Mutations in an antibody Fv modelled against a bacterial DUF1093 domain-containing protein

Target, the DUF1093 domain-containing protein (residues cited without a prefix): MAFTYTNSKGNTYVLHSRQTTLKNGTQQTIYFFAKEAKEGALDAVPPGYEVAESKNGLPVLKKVQK

Starting Fv (heavy chain H: and light chain L:, each numbered sequentially): VH: QVQLQESGPGLVKPSETLSLTCTVSGGSDDIGFYYWGWIRQPPGKGLEWIGSILLAGYTYYNPSLKSRVTISVDTSKNQFSLKMNSMTAADTAVYYCARARLGEGGIVSFIGRIEFEYWGQGTLVTVSS VL: QSALTQPPSVSGAPGQRVAISCTGSSAIIGDDNDVHWYQQLPRTAPKLLIYGNDERPSGVPDRFSGSQSGTSASLVITGLQPEDEADYFCQSYDDSLDRQVFGTGTKVTVL

Structure prediction before any mutation:
């Protein structure tokens, strides 16, 4: 079941991840929000991250501060 | 300073496939760290977004063009490309590649938030017999 | 239909103020989506002028400003200068069609 985030305006977003290969050959996990579940939809927010909102309500994935 | 340069044919025959490449140079950054787009402008007319590739891992397209368009990336060459099938005279335009600003907070946000900060100089593609 | 509409042209004398509107449906402006603005000088690529409704990139003079209210956004140029003569485009995201949308464009003429 895909993780969904509903912002303060009532709009719902789905968190996704994908792997990409950098120029030096190492793998990088990227994260993004979309309005619908697509390939790579996640079931939960990854450990060490939380969802925040921009001033206009757009979701942002950011590292948890201690 | 980062520079973007479009390359490809200036003339394409009707029904054939357009293939353009954007080469990214002058910056220190891997193409996989940014959001990229293709935008076109018919002569004397407005701008039309074709599609974008985010962080070398996610692509999405203008629905009006989606059936004919593929955007791909070659991170080893710091290049990304546009293929557009079944070209017609209505596809005659200047084609731009562009790089978006990084999102707020340094982590990817909503895929719809894209503002294009760096643009190539554009390449005119004419579709004619 | 989900287009962002701008006036075709506006004009002003040097030193004056001009304003450019950008109007769309609530699926484009007035929901979560920000408005960005571009300046296109004759025969050149567009240049990002305003992003996130009201932010200026480094190097853009503060006589350029942006705002958003309801289903409209506005670009204002104060102290109009001859080099401001250009085409100006707004841009936002259309939720209903999942696409980036550029406005119809406004030619600014400096008299």

All structures and binding effects described here are computed predictions, and none should be taken as an experimental finding.

1. The first variant is H:Leu55→Lys/H:Tyr58→Phe, both in CDR-H2. The leucine rests against Ile30 of the target, and the tyrosine against Arg18 and Lys38. According to the prediction, the pair makes the binder much worse at holding the target, and the starting design remains the running best. The complex cannot be modelled reliably. A lysine may be unwelcome beside a hydrophobic residue and two positive charges, although loss of the tyrosine hydroxyl could also contribute.

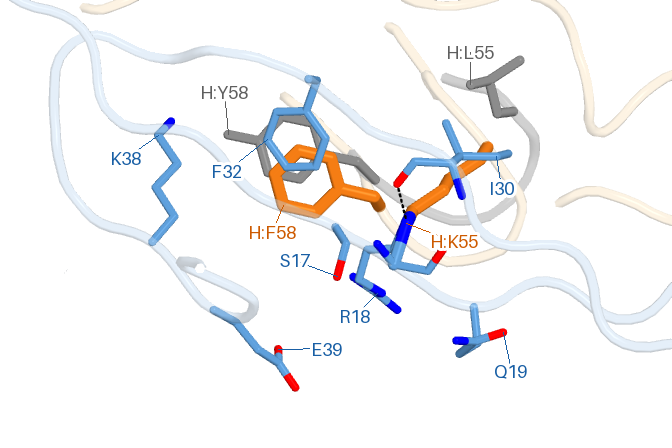
H:Leu55→Lys/H:Tyr58→Phe near target Arg18, Ile30, Phe32 and Lys38, with old side chains in gray, new ones in orange and target residues in blue. Throughout, dashed lines are the polar contacts of just the one model drawn; the discussion ignores those that don't recur across predictions.

2. In H:Gly57→Trp/H:Ser109→Val, the CDR-H2 glycine only grazes Arg18 and Thr20, while the CDR-H3 serine lies against Val60 and forms a main-chain hydrogen bond with Phe33. The variant's predicted affinity decreases, and it is set aside. Its placement on the target is uncertain. Tryptophan may be too bulky, or the β-branched valine may crowd the backbone pairing; the two effects cannot be separated.

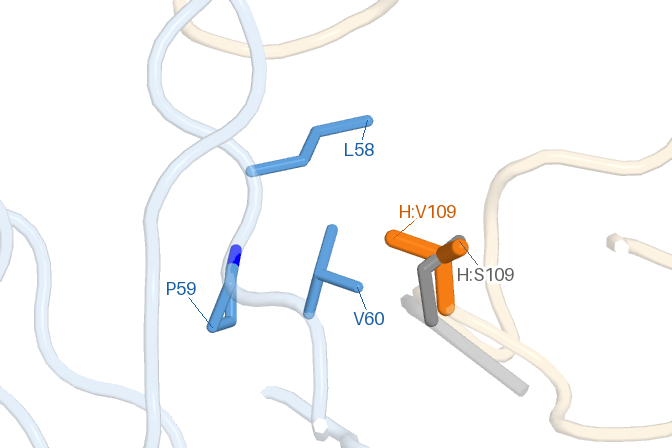
H:Ser109→Val with target Leu58, Pro59 and Val60.

3. H:Phe110→Leu alters a CDR-H3 ring that sits among Tyr13, Ala34, Lys35 and Leu58. Predicted binding goes down, and the phenylalanine is kept. No dependable binding mode emerges. Since leucine is also hydrophobic, the site probably needs the size or flat face of the aromatic ring.

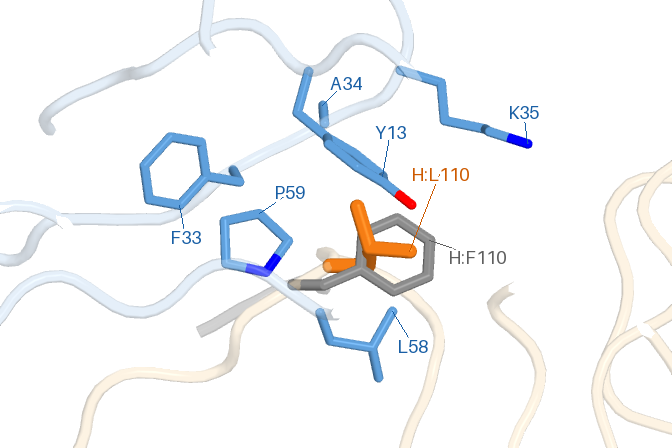
H:Phe110→Leu with target Tyr13, Ala34, Lys35 and Leu58.

4. H:Ile111→Leu changes the next residue, which contacts Phe32 and Ala34 and shares a backbone hydrogen bond with Phe33. The model indicates that this mutation weakens the hold on the target, so isoleucine stays. The new contacts cannot be assigned with confidence. The two side chains are isomers, which points to shape: β-branching may suit both the local packing and an extended backbone.

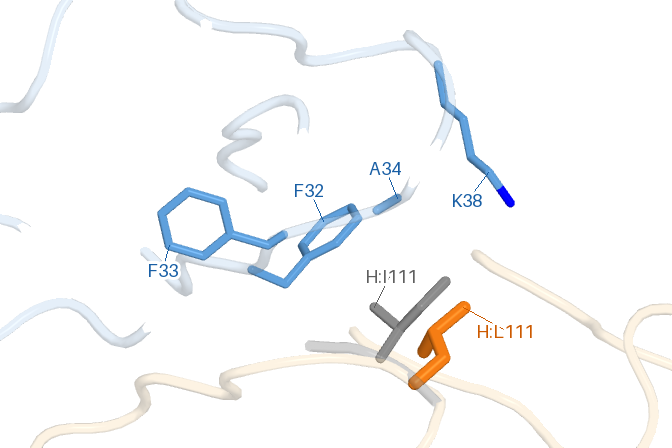
H:Ile111→Leu with target Phe32, Phe33, Ala34 and Lys38.

5. The next variant is H:Asp30→Trp/H:Val108→Glu/H:Arg113→Leu/L:Asp32→Ile. H:Asp30 touches Leu22 and hydrogen-bonds to the Lys23 backbone, H:Val108 lies on Phe32, and H:Arg113 on Leu58. L:Asp32, in CDR-L1, makes a salt bridge with Lys9, hydrogen-bonds to Asn7, Asn11, Tyr13 and, through backbone, Asn56, and touches Leu58. Computed affinity falls sharply, and the variant is discarded without a trustworthy structure. Isoleucine cannot sustain the aspartate's polar network, and glutamate brings a charge to an aromatic surface, but no single mutation can be blamed.

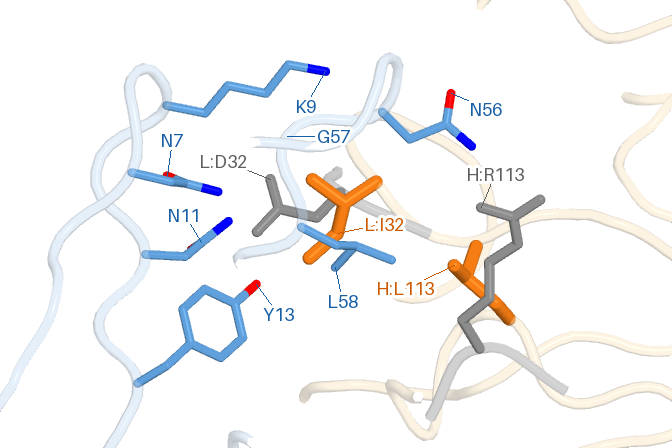
L:Asp32→Ile and H:Arg113→Leu with target Asn7, Lys9, Asn11, Tyr13, Asn56 and Leu58.

6. H:Gly105→Asp adds a side chain at a CDR-H3 position that has no persistent contact with the target. Predicted binding goes up, and this variant becomes the running best. The aspartate merely brushes Gln28, so direct contacts do not explain the gain. It may restrict a flexible loop, or its negative charge may complement a lysine-rich target at longer range.

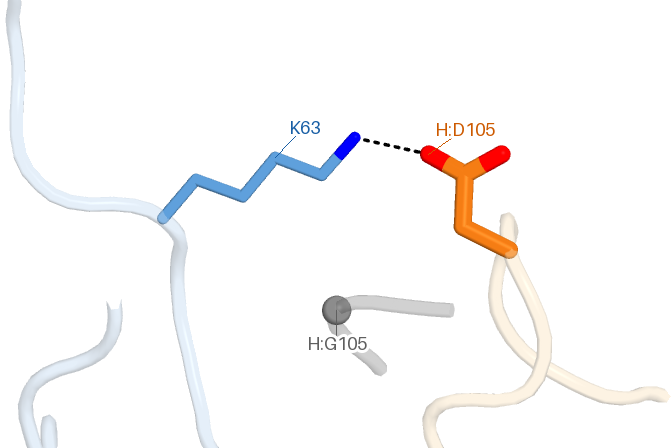
H:Gly105→Asp with target Lys63, the earlier binder superimposed on the new pose.

7. In H:Gly32→Thr/H:Val108→Trp/L:Asp32→Trp/L:Asp34→His, the CDR-H1 glycine lightly touches Thr20, and the valine lies on Phe32 while pairing its backbone with Tyr31. L:Asp32 holds its polar network around Asn7, Lys9, Asn11 and Tyr13, and L:Asp34 hydrogen-bonds to Asn56. According to the prediction, these mutations leave the binder far worse at holding the target, and none is retained. The model finds no convincing arrangement of the complex. Losing both aspartates is a plausible cause, as is crowding by the tryptophans.

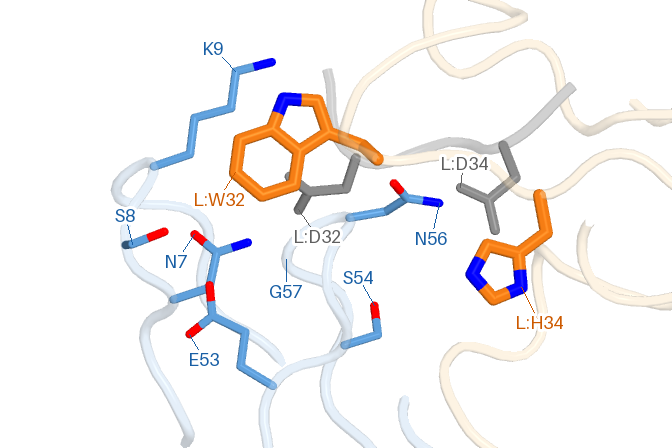
L:Asp32→Trp/L:Asp34→His with target Asn7, Lys9, Ser54 and Asn56.

8. H:Ile107→Arg/H:Phe110→Arg replaces two hydrophobic CDR-H3 residues, the first lying against Tyr49 and Leu61 and the second among Tyr13, Ala34, Lys35 and Leu58. The variant's modelled affinity decreases steeply, leaving the running best unchanged. How it would dock is unresolved. Charged groups are probably costly to bury at these sites, and Lys35 may repel the arginine at H:110.

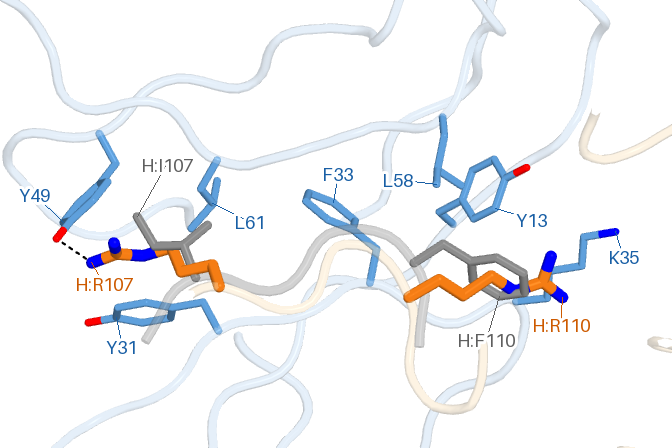
H:Ile107→Arg/H:Phe110→Arg with target Tyr13, Lys35, Tyr49, Leu58 and Leu61.

9. H:Leu55→Ala/H:Arg113→Asn shortens two side chains. In the running best, the leucine contacts Arg18, Ile30 and Phe32, and the arginine contacts Leu58. Predicted binding rises, and both mutations are carried forward. H:Ala55 forms a backbone hydrogen bond with Arg18, while H:Asn113 maintains the Leu58 contact. The smaller residue may let CDR-H2 settle closer, and removing a positive charge may suit this basic target, but neither mutation is tested alone.

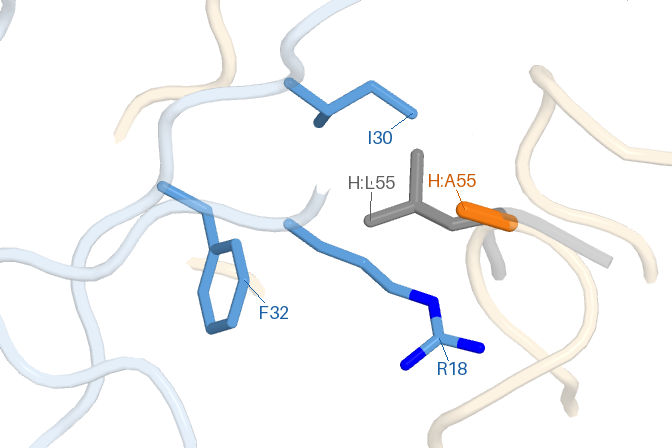
H:Leu55→Ala with target Arg18, Ile30 and Phe32.

10. H:Gly57→Asp revisits the CDR-H2 glycine, which makes only glancing contact with Arg18. By the prediction, the binder is about as good at holding the target as before, and the mutation is not adopted here. The aspartate forms a salt bridge with Arg18, but H:Asp29 loses its salt bridge with Lys23 and H:Asp30 no longer leans on that lysine. The gain and the losses may roughly cancel.

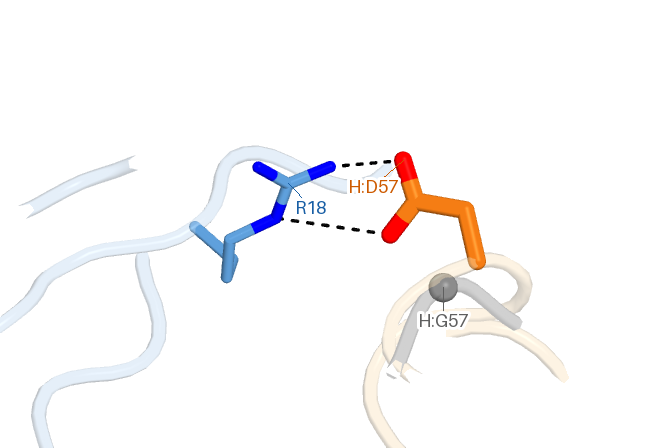
H:Gly57→Asp with target Arg18.

11. H:Asp29→Asn removes the charge from the CDR-H1 residue that pairs with Lys23. The variant's predicted affinity is essentially maintained, and the running best stands. Asparagine hydrogen-bonds to the same lysine, suggesting that a neutral polar contact serves about as well as the salt bridge.

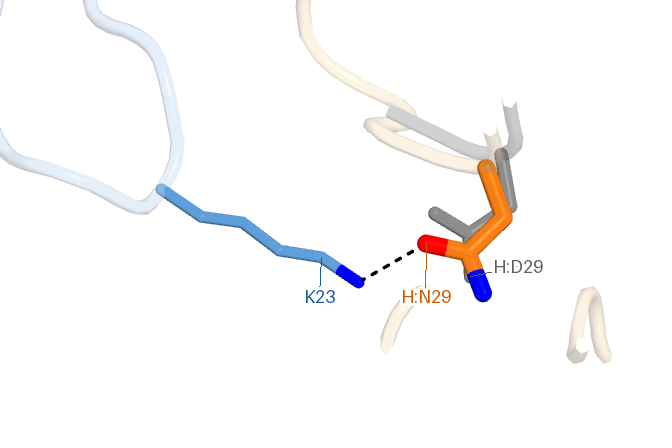
H:Asp29→Asn with target Lys23.

12. H:Phe33→Tyr adds a hydroxyl to the CDR-H1 ring that covers Leu22, Gln28 and Ile30. Computed binding stays about level, so phenylalanine is retained. Tyrosine contacts the same residues, and elsewhere L:Glu55 gains a salt bridge with Lys55 without evident net benefit. The ring appears to do the work, with the hydroxyl merely tolerated.

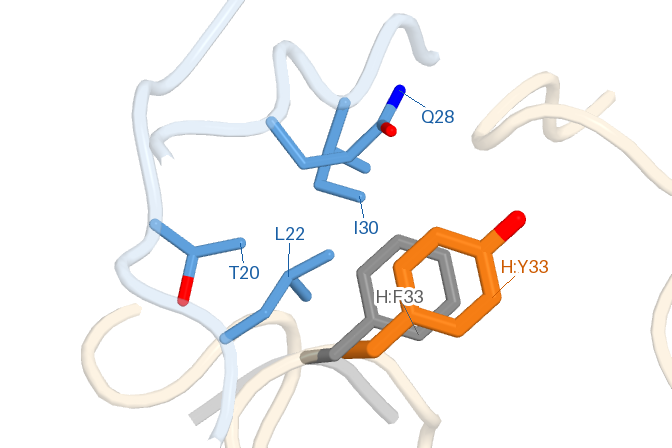
H:Phe33→Tyr with target Thr20, Leu22, Gln28 and Ile30.

13. In H:Leu54→Ala/L:Asp95→Asn, the CDR-H2 leucine rests on Phe32, and the CDR-L3 aspartate is at this stage only in marginal contact with Lys35. The pair is predicted to make the binder worse at holding the target and is dropped. Alanine has no lasting target contact, asparagine still just reaches Lys35, and the H:Asp29 salt bridge with Lys23 disappears. Lost hydrophobic cover on Phe32 is a likely cause, although the electrostatic changes may share responsibility.

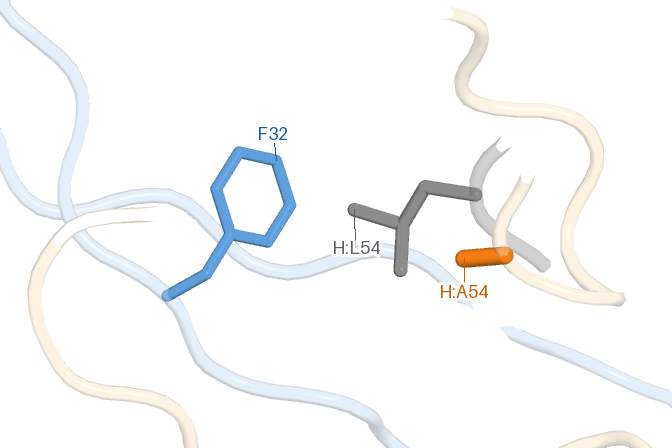
H:Leu54→Ala with target Phe32.

14. H:Asp29→Glu/L:Asp95→Trp lengthens the salt-bridge partner of Lys23 and replaces the aspartate that skims Lys35. The variant's expected affinity decreases greatly, and it is not carried forward. The glutamate makes a backbone hydrogen bond with Lys23 in place of the salt bridge. The tryptophan lies against Asn11, Tyr13 and Lys35, with a backbone hydrogen bond to the last. These added contacts do not account for the decline; the large ring might disturb the neighbouring CDR-L1 network, or the lost charge may matter.

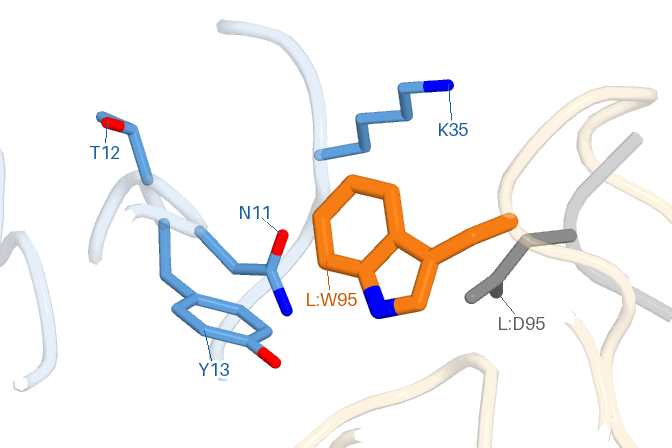
L:Asp95→Trp with target Asn11, Thr12, Tyr13 and Lys35.

15. In H:Asp29→Asn/H:Asp30→Gly/H:Gly57→Asp/H:Val108→Leu, H:Asp29 pairs with Lys23, and H:Asp30 touches Leu22 and Lys23 while hydrogen-bonding to the lysine's backbone. H:Gly57 grazes Arg18, and H:Val108 lies on Phe32 with its backbone bonded to Tyr31. Predicted binding goes up, making this the running best. H:Asn29 now rests on Leu22, H:Gly30 hardly reaches Lys23, H:Asp57 forms a salt bridge with Arg18, and H:Leu108 keeps the valine's contacts. The mutations at H:29 and H:57 each have little effect alone, so the gain may come from a freer CDR-H1, a better fit of leucine on Phe32, or the combination.

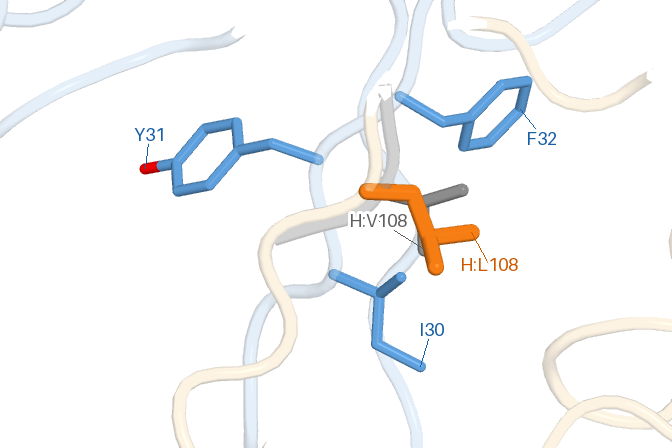
H:Val108→Leu with target Ile30, Tyr31 and Phe32.

The best design overall is variant 15, which also carries H:Gly105→Asp and H:Leu55→Ala/H:Arg113→Asn. Its interface is modelled with confidence, and it is predicted to bind far better than the starting Fv.

Final Fv: VH: QVQLQESGPGLVKPSETLSLTCTVSGGSNGIGFYYWGWIRQPPGKGLEWIGSILAADYTYYNPSLKSRVTISVDTSKNQFSLKMNSMTAADTAVYYCARARLGEDGILSFIGNIEFEYWGQGTLVTVSS VL: QSALTQPPSVSGAPGQRVAISCTGSSAIIGDDNDVHWYQQLPRTAPKLLIYGNDERPSGVPDRFSGSQSGTSASLVITGLQPEDEADYFCQSYDDSLDRQVFGTGTKVTVL

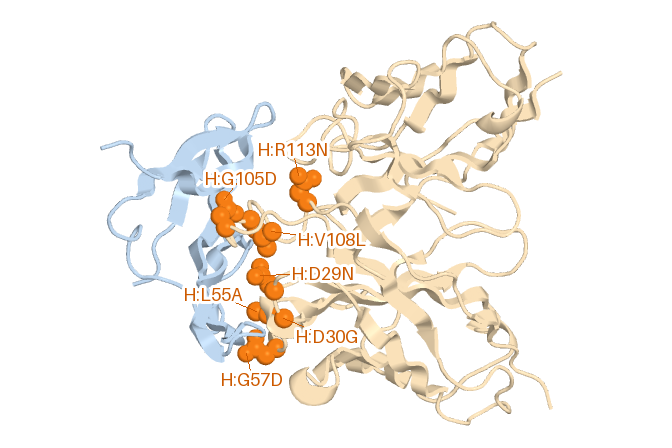
The whole final complex, with the target in pale blue, the binder in pale orange and side chains that differ from the start as orange spheres.

The predictions favor a binder whose CDR-H3 pairs its backbone with the target strand at Tyr31 and Phe33 and presents well-fitted hydrophobic side chains. The clearest preferences are phenylalanine at H:110 and isoleucine at H:111, where even leucine is inferior. The best model also has isoleucine at H:107 against Tyr49 and Leu61, leucine at H:108 and H:54 against Phe32, serine at H:109, and an aromatic ring at H:33 over Leu22 and Ile30, where tyrosine is tolerated too.

Around this core, the predictions favor small, polar or acidic residues: aspartate at H:105 and, on evidence from combined mutations, alanine at H:55 with asparagine at H:113. Aspartates at L:31, L:32, L:34, L:54 and L:95 meet the target's lysines and asparagines, with L:Asp32 at the centre of the polar network, and H:Asp57 pairs with Arg18. The salt bridge to Lys23 appears dispensable, and an extra contact does not by itself improve predicted binding. The changes to avoid, judged mostly from variants with several mutations, are new positive charges, charged groups on the hydrophobic core, tryptophan in place of small residues, and removal of the CDR-L1 aspartates at L:32 and L:34.